# Varying a nanobody against a DUF3263 protein

The target was a DUF3263 domain-containing protein from Actinomycetes, and the sequence used may represent just one domain of it. The site was mostly helical, with a short stretch of loop, and combined hydrophobic side chains with charged and polar ones.

Target sequence: MAELTDRDRAVLELESRGWRTAGAKEQAIRQELGISATRYYQLLGALLDRPEALAHAPVLVNRLRRVRQSRRDARQ

Starting nanobody: QVQLQESGGGLVQPGGSLRLSCAASGFTFGAHIMSWVRQAPEKGLEWVSTIDAFGESTYYKDSVKGRFTVSRDNAKNTLYLQMNSLKPEDAAQYYCARTRPSPTDPSVIRILLRGQGTQVTVSS

All structures and binding outcomes here came from computer prediction, and none was measured. Residues are numbered sequentially along each chain, without an antibody numbering scheme.

In the starting model, the binder's CDR2 placed F54 against target R7, A10, L33, I35 and L43. Around it, binder D52 lay on target G34, binder A53 met target L33, and binder E56 formed salt bridges with target R7 and R39. From CDR1, I33 rested along target Q31 through G34, while R100 in CDR3 paired with target E32. Each round applied one or more replacements to the incumbent, meaning the best design so far, and was judged against it.

## Round 1: A53L

A53L, in CDR2, sent computed binding sharply down. The alanine had nestled against target L33, with a hydrogen bond joining their backbones. With leucine, the nanobody could not be placed reliably. Backbones must come close to bond this way, so there was probably little room for a larger side chain. The starting design remained the incumbent.

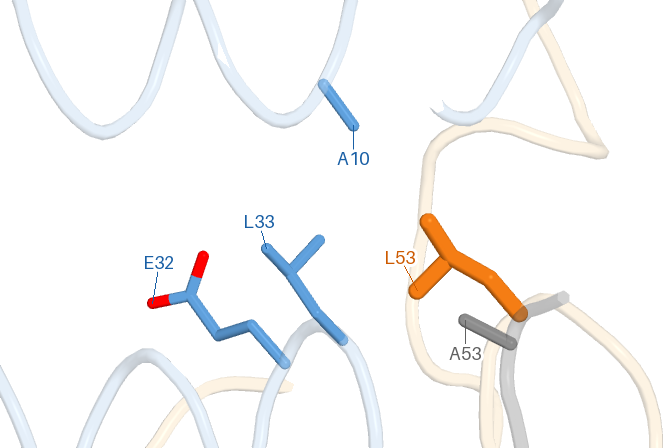
A53L near target A10, E32 and L33, with the old side chain in gray, the new one in orange and target residues in blue. In every panel, a dashed line is a polar contact in that particular model; the discussion ignores those that don't recur across predictions.

## Round 2: A31L + F54P + E56K

A31L in CDR1, together with F54P + E56K in CDR2, came out far behind in the prediction and was dropped. Binder A31 had only grazed the target, but F54 had covered its hydrophobic patch and E56 had paired with its R7 and R39. No dependable complex emerged. Proline removes the aromatic ring and constrains the backbone, while lysine would face arginines of like charge. Either could explain the loss, and the added leucine may have contributed.

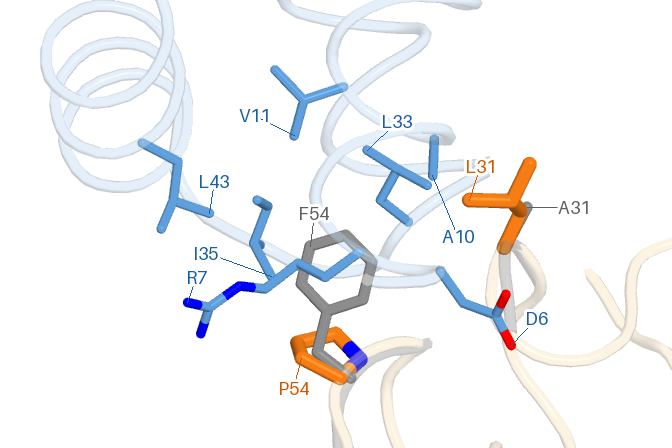
F54P and A31L, with the variant superimposed on the earlier design's pose, near target D6, R7, A10, L33 and I35.

## Round 3: I33A + E56D + P103A

Predicted binding was greatly reduced by I33A + E56D + P103A, one replacement in each CDR, and the incumbent stayed. The variant had no convincing position on the target. Alanine at binder position 33 would offer less surface to target Q31 through G34, and aspartate keeps glutamate's charge with less reach toward the target's arginines. Binder P103 had merely brushed target R30. The three effects could not be separated.

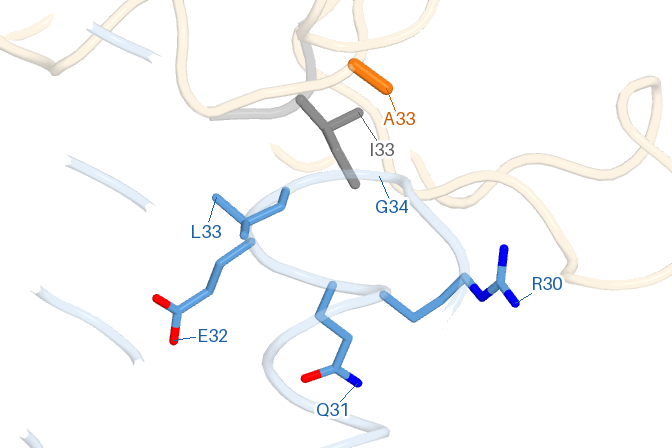
I33A beside target R30, Q31, E32, L33 and G34.

## Round 4: P101M

With P101M in CDR3, computed binding went up, and the variant became the incumbent. The proline had made no consistent contact. Methionine lay against target R30 and G34, and its backbone formed a hydrogen bond with that of target Q31. Binder P103 also settled against target Q27, while binder I33 lost its contact with target Q31.

Proline lacks a backbone NH and restricts the shape of a loop. Replacing it may have freed CDR3 to pair with the target backbone, besides supplying a long, flexible side chain for packing.

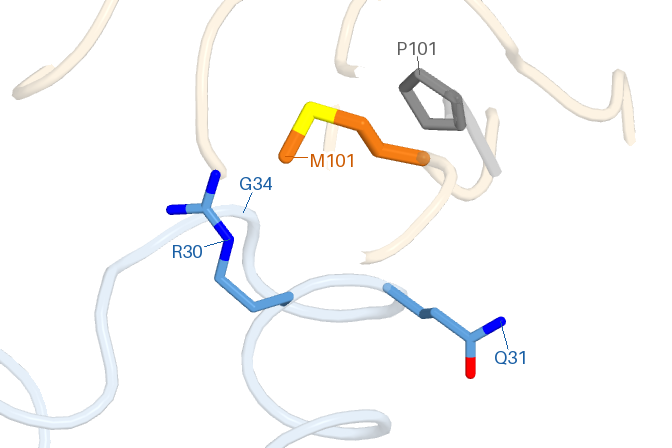
P101M beside target R30, Q31 and G34.

## Round 5: F54W

The CDR2 replacement F54W was predicted to be very harmful and was not kept. In the incumbent, the phenylalanine sat among target R7, A10, V11, L33, I35 and L43. Tryptophan gave no trustworthy binding arrangement. It is also aromatic, but its fused rings may have been too broad for this pocket.

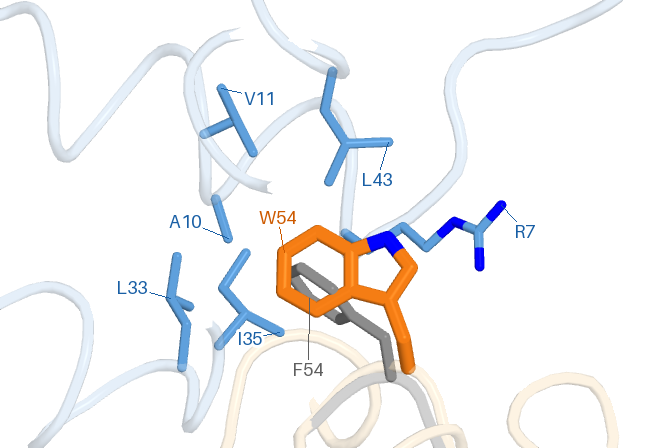
F54W among target R7, A10, V11, L33, I35 and L43.

## Round 6: I33M + R100K + P103T

Combining I33M in CDR1 with R100K + P103T in CDR3 reduced predicted binding, so the incumbent held. Binder position 33 gave up its packing against target E32, L33 and G34, making a backbone hydrogen bond with E32 instead. The lysine kept the salt bridge to target E32 and also touched target Q31. The threonine only skimmed Q31, whereas proline had rested on target Q27 and Q31.

Binder M101 shifted its packing from target G34 to Q31, and binder S102 gained a hydrogen bond to that glutamine. The new contacts apparently did not make up for the lost packing, though no single replacement could be blamed.

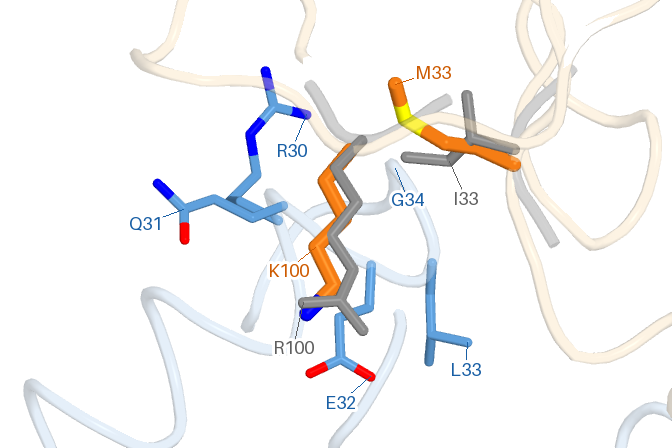
I33M and R100K along target R30 through G34.

## Round 7: Y59F + T99I + R100K

Y59F in CDR2, with T99I + R100K in CDR3, came out ahead in the prediction, and all three joined P101M in the new incumbent. Binder position 59 went from glancing contact with target R30 and G34 to nothing consistent, and position 99 stayed at the fringe of target Q31. Binder K100 leaned on target E32 as the arginine had, but without the salt bridge.

These contacts did not explain the gain, and none of the replacements was tested alone. The result did suggest that this salt bridge was dispensable.

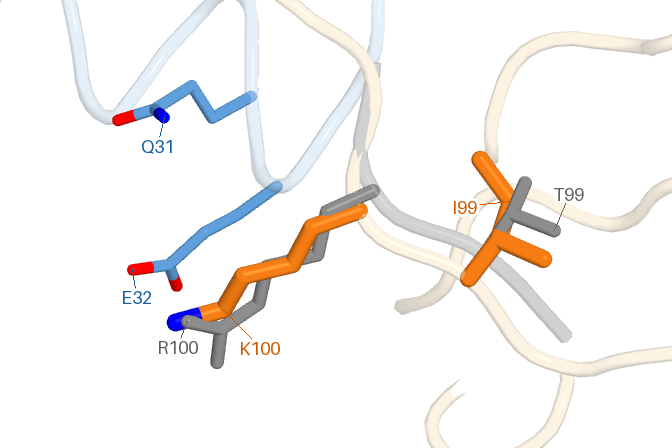
R100K and T99I near target Q31 and E32.

## Round 8: F54W + K100W + P103T

Computed binding went down steeply with F54W in CDR2 and K100W + P103T in CDR3, and the set was discarded. The old residues had contacted the target's hydrophobic pocket, its E32, and its Q27 and Q31, respectively. The variant found no reliable placement. F54W alone had done the same in round 5, so this result said little about the other two replacements.

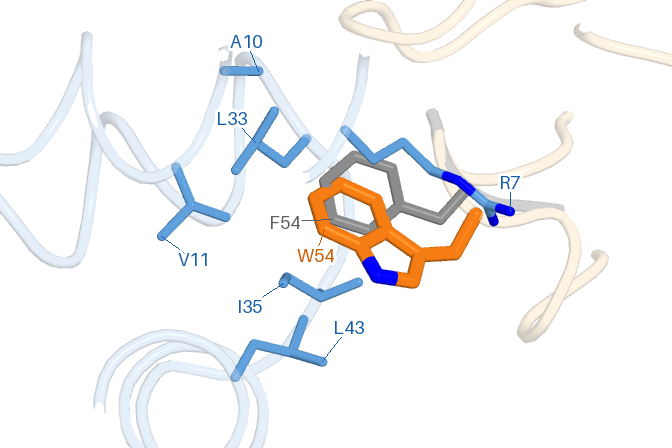
F54W with target R7, A10, V11, L33, I35 and L43.

## Round 9: M101L

M101L, in CDR3, left predicted binding much reduced, so methionine stayed. Leucine preserved the backbone pairing with target Q31 and added further hydrogen bonding to it, but lost the packing against target G34. Elsewhere, binder I33 gained a backbone hydrogen bond with target E32, and binder T28 in CDR1 came away from target D6.

Backbone bonding thus seemed to be only part of what position 101 offered. Methionine's unbranched chain may lie against the exposed backbone of a glycine in a way that branched leucine cannot.

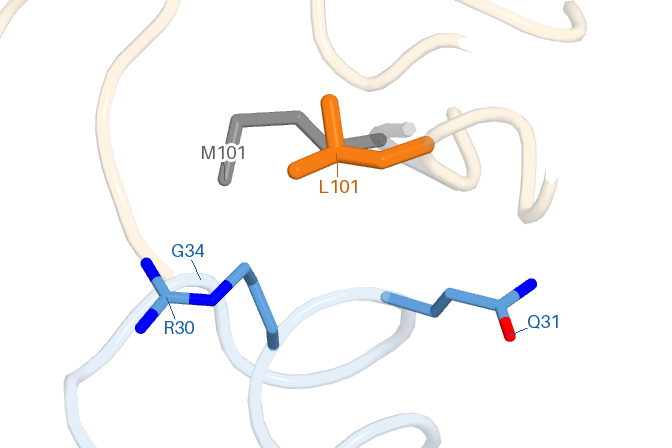
M101L beside target R30, Q31 and G34.

## Round 10: D52T

D52T in CDR2 was predicted to be harmful, and the incumbent was retained. Aspartate had touched target G34 and I35, whereas threonine reached only G34. Binder M101 also lost its contact with that glycine, although binder I33 gained a backbone hydrogen bond with target E32. Threonine branches close to the backbone, which may have changed how the target loop sat between the CDRs.

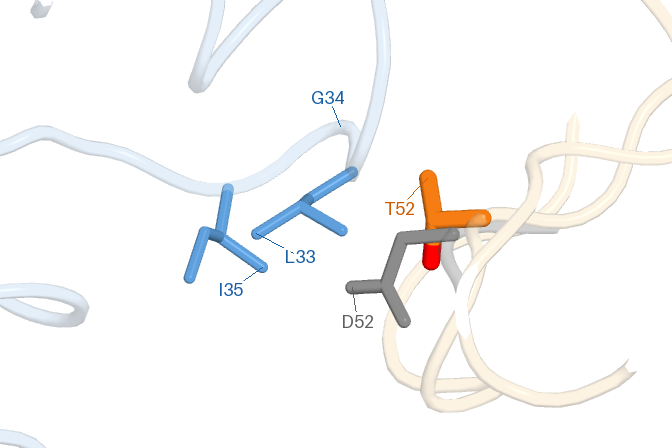
D52T near target L33, G34 and I35.

## Round 11: P103T

On its own, the CDR3 replacement P103T came out behind in the prediction and was set aside. Threonine kept proline's contacts with target Q27 and Q31 and added target R30, so the contacts did not account for the decline. One possibility is that proline's rigid ring helped hold CDR3 in a suitable shape.

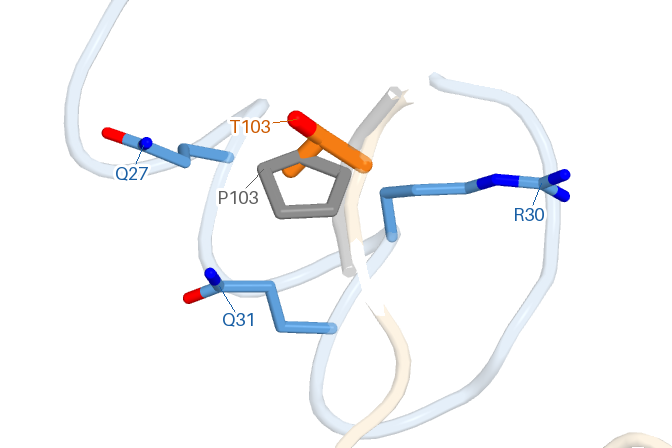
P103T beside target Q27, R30 and Q31.

## Round 12: F54Y

F54Y in CDR2 drove computed binding far down, leaving the incumbent in place. Tyrosine adds only a hydroxyl to the ring that had occupied the target's hydrophobic pocket, yet no credible complex was modelled. Burying a polar group among target A10, V11, L33, I35 and L43 would probably be costly. Together with F54W, this pointed to a pocket with little tolerance for extra size or polarity.

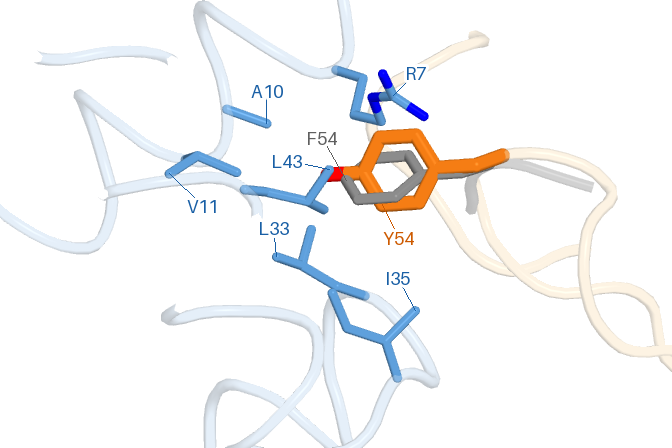
F54Y among target R7, A10, V11, L33, I35 and L43.

## Round 13: D52R

Predicted binding was severely reduced by D52R in CDR2, and aspartate was kept. It had fitted against target G34 and I35, while the arginine variant could not be positioned with confidence. Arginine is much longer and brings positive charge to a site already rich in arginines. Since neutral threonine had also fallen behind, both shape and charge may have mattered.

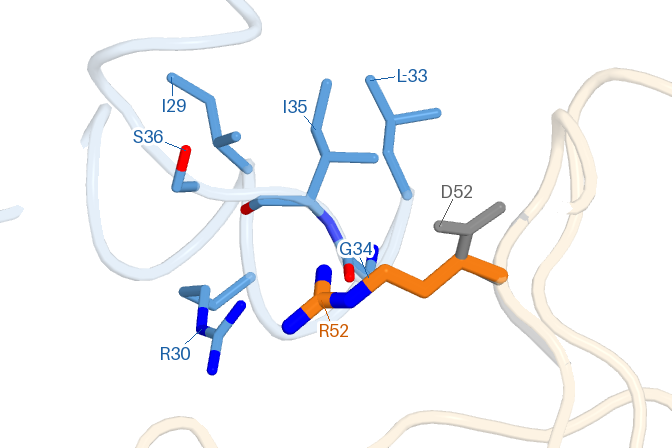
D52R, with the variant superimposed on the earlier design's pose, near target I29, R30, L33, G34, I35 and S36.

## Round 14: G30Y + E56D + M101V

Spread across the three CDRs, G30Y + E56D + M101V was predicted to be strongly harmful and was not carried forward. No dependable pose remained to inspect. Tyrosine added bulk where binder G30 had grazed target D6, aspartate shortened the reach toward target R7 and R39, and valine put a short, branched side chain where methionine had met target G34. Both variants containing E56D had now fared badly, but neither isolated it.

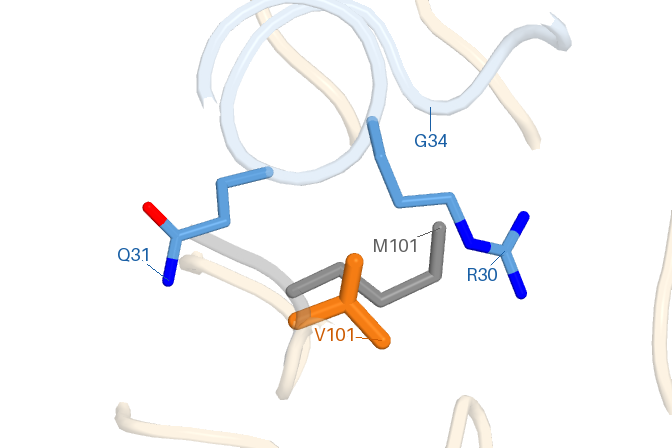
M101V beside target R30, Q31 and G34.

## Round 15: G30Y + I33Y + I99Y

G30Y + I33Y in CDR1, with I99Y in CDR3, came out far behind the incumbent in the prediction and was rejected. The nanobody adopted a different pose. Binder Y30 made no consistent contact, Y33 touched target E32 and L33 but no longer G34, and binder Y99 formed a hydrogen bond to the backbone of target Q31. The added rings may together have been too bulky for the earlier arrangement.

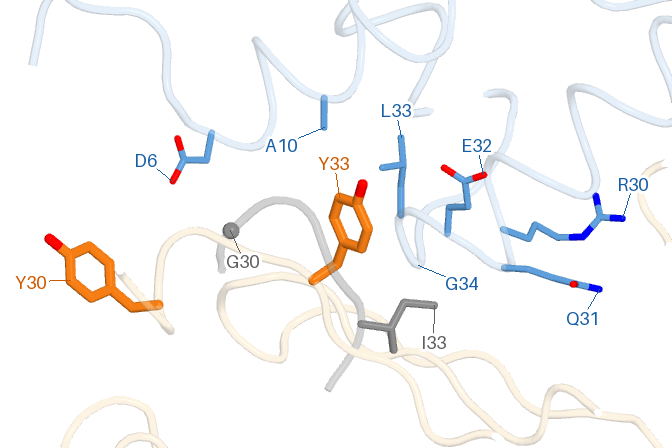
I33Y and G30Y near target D6, A10 and R30 through G34.

## Round 16: I33L + M101F + P103D

With I33L in CDR1 and M101F + P103D in CDR3, computed binding went down heavily, and the incumbent stood. Much of the interface survived. The leucine kept isoleucine's packing and added a backbone hydrogen bond with target E32. The phenylalanine lay on target R30 and G34 while bonding through its backbone to Q31, and binder K100 gained a salt bridge with target E32.

The visible loss was at binder position 103, where aspartate left target Q27 and scarcely reached Q31. That may have contributed, but the contacts did not explain so large a drop.

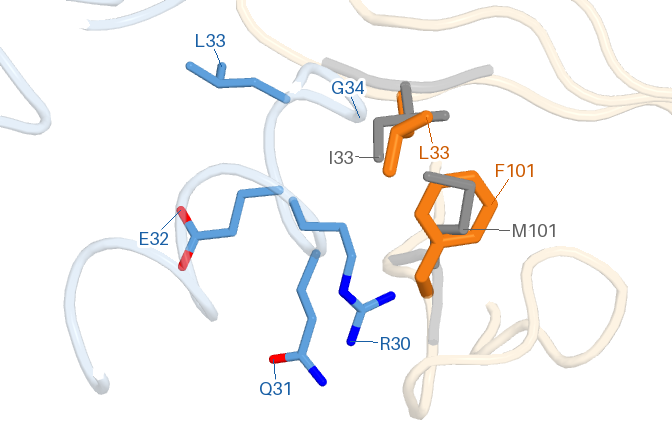
I33L and M101F along target R30 through G34.

## The best design

The incumbent from round 7 ranked highest overall, differing from the start by Y59F + T99I + R100K + P101M. Its predicted binding was greatly improved over the starting design, and its interface was modelled with moderate confidence.

Final nanobody: QVQLQESGGGLVQPGGSLRLSCAASGFTFGAHIMSWVRQAPEKGLEWVSTIDAFGESTFYKDSVKGRFTVSRDNAKNTLYLQMNSLKPEDAAQYYCARIKMSPTDPSVIRILLRGQGTQVTVSS

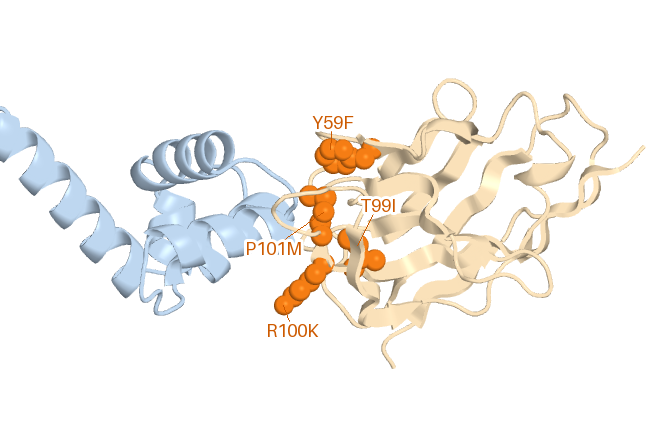
The whole final complex, with the target in pale blue, the binder in pale orange and the side chains that differ from the start as orange spheres.

## What this target wants from a binder

The predictions favored a closely fitted CDR2. Binder position 54 did best as phenylalanine, in the pocket formed by target R7, A10, V11, L33, I35 and L43. Beside it, the preferred residues were a small alanine at 53, bonded to the backbone of target L33, and a compact aspartate at 52, against target G34 and I35. Binder E56 bridged to target R7 and R39, and binder I33 covered target E32 through G34. Both looked worth keeping, though they were only changed in combinations.

In CDR3, the predictions favored flexible methionine at 101, reaching target G34 while pairing with the backbone of Q31, and proline at 103, against target Q27 and Q31. Binder F59, I99 and K100 were supported only as a group.

The choices to avoid, by these predictions, were a larger or more polar ring at binder position 54, leucine's bulk at 53, arginine or threonine at 52, leucine at 101 and threonine at 103. Several variants gained hydrogen bonds or a salt bridge and still fell behind, so added polar contacts were a poor guide to computed binding at this site.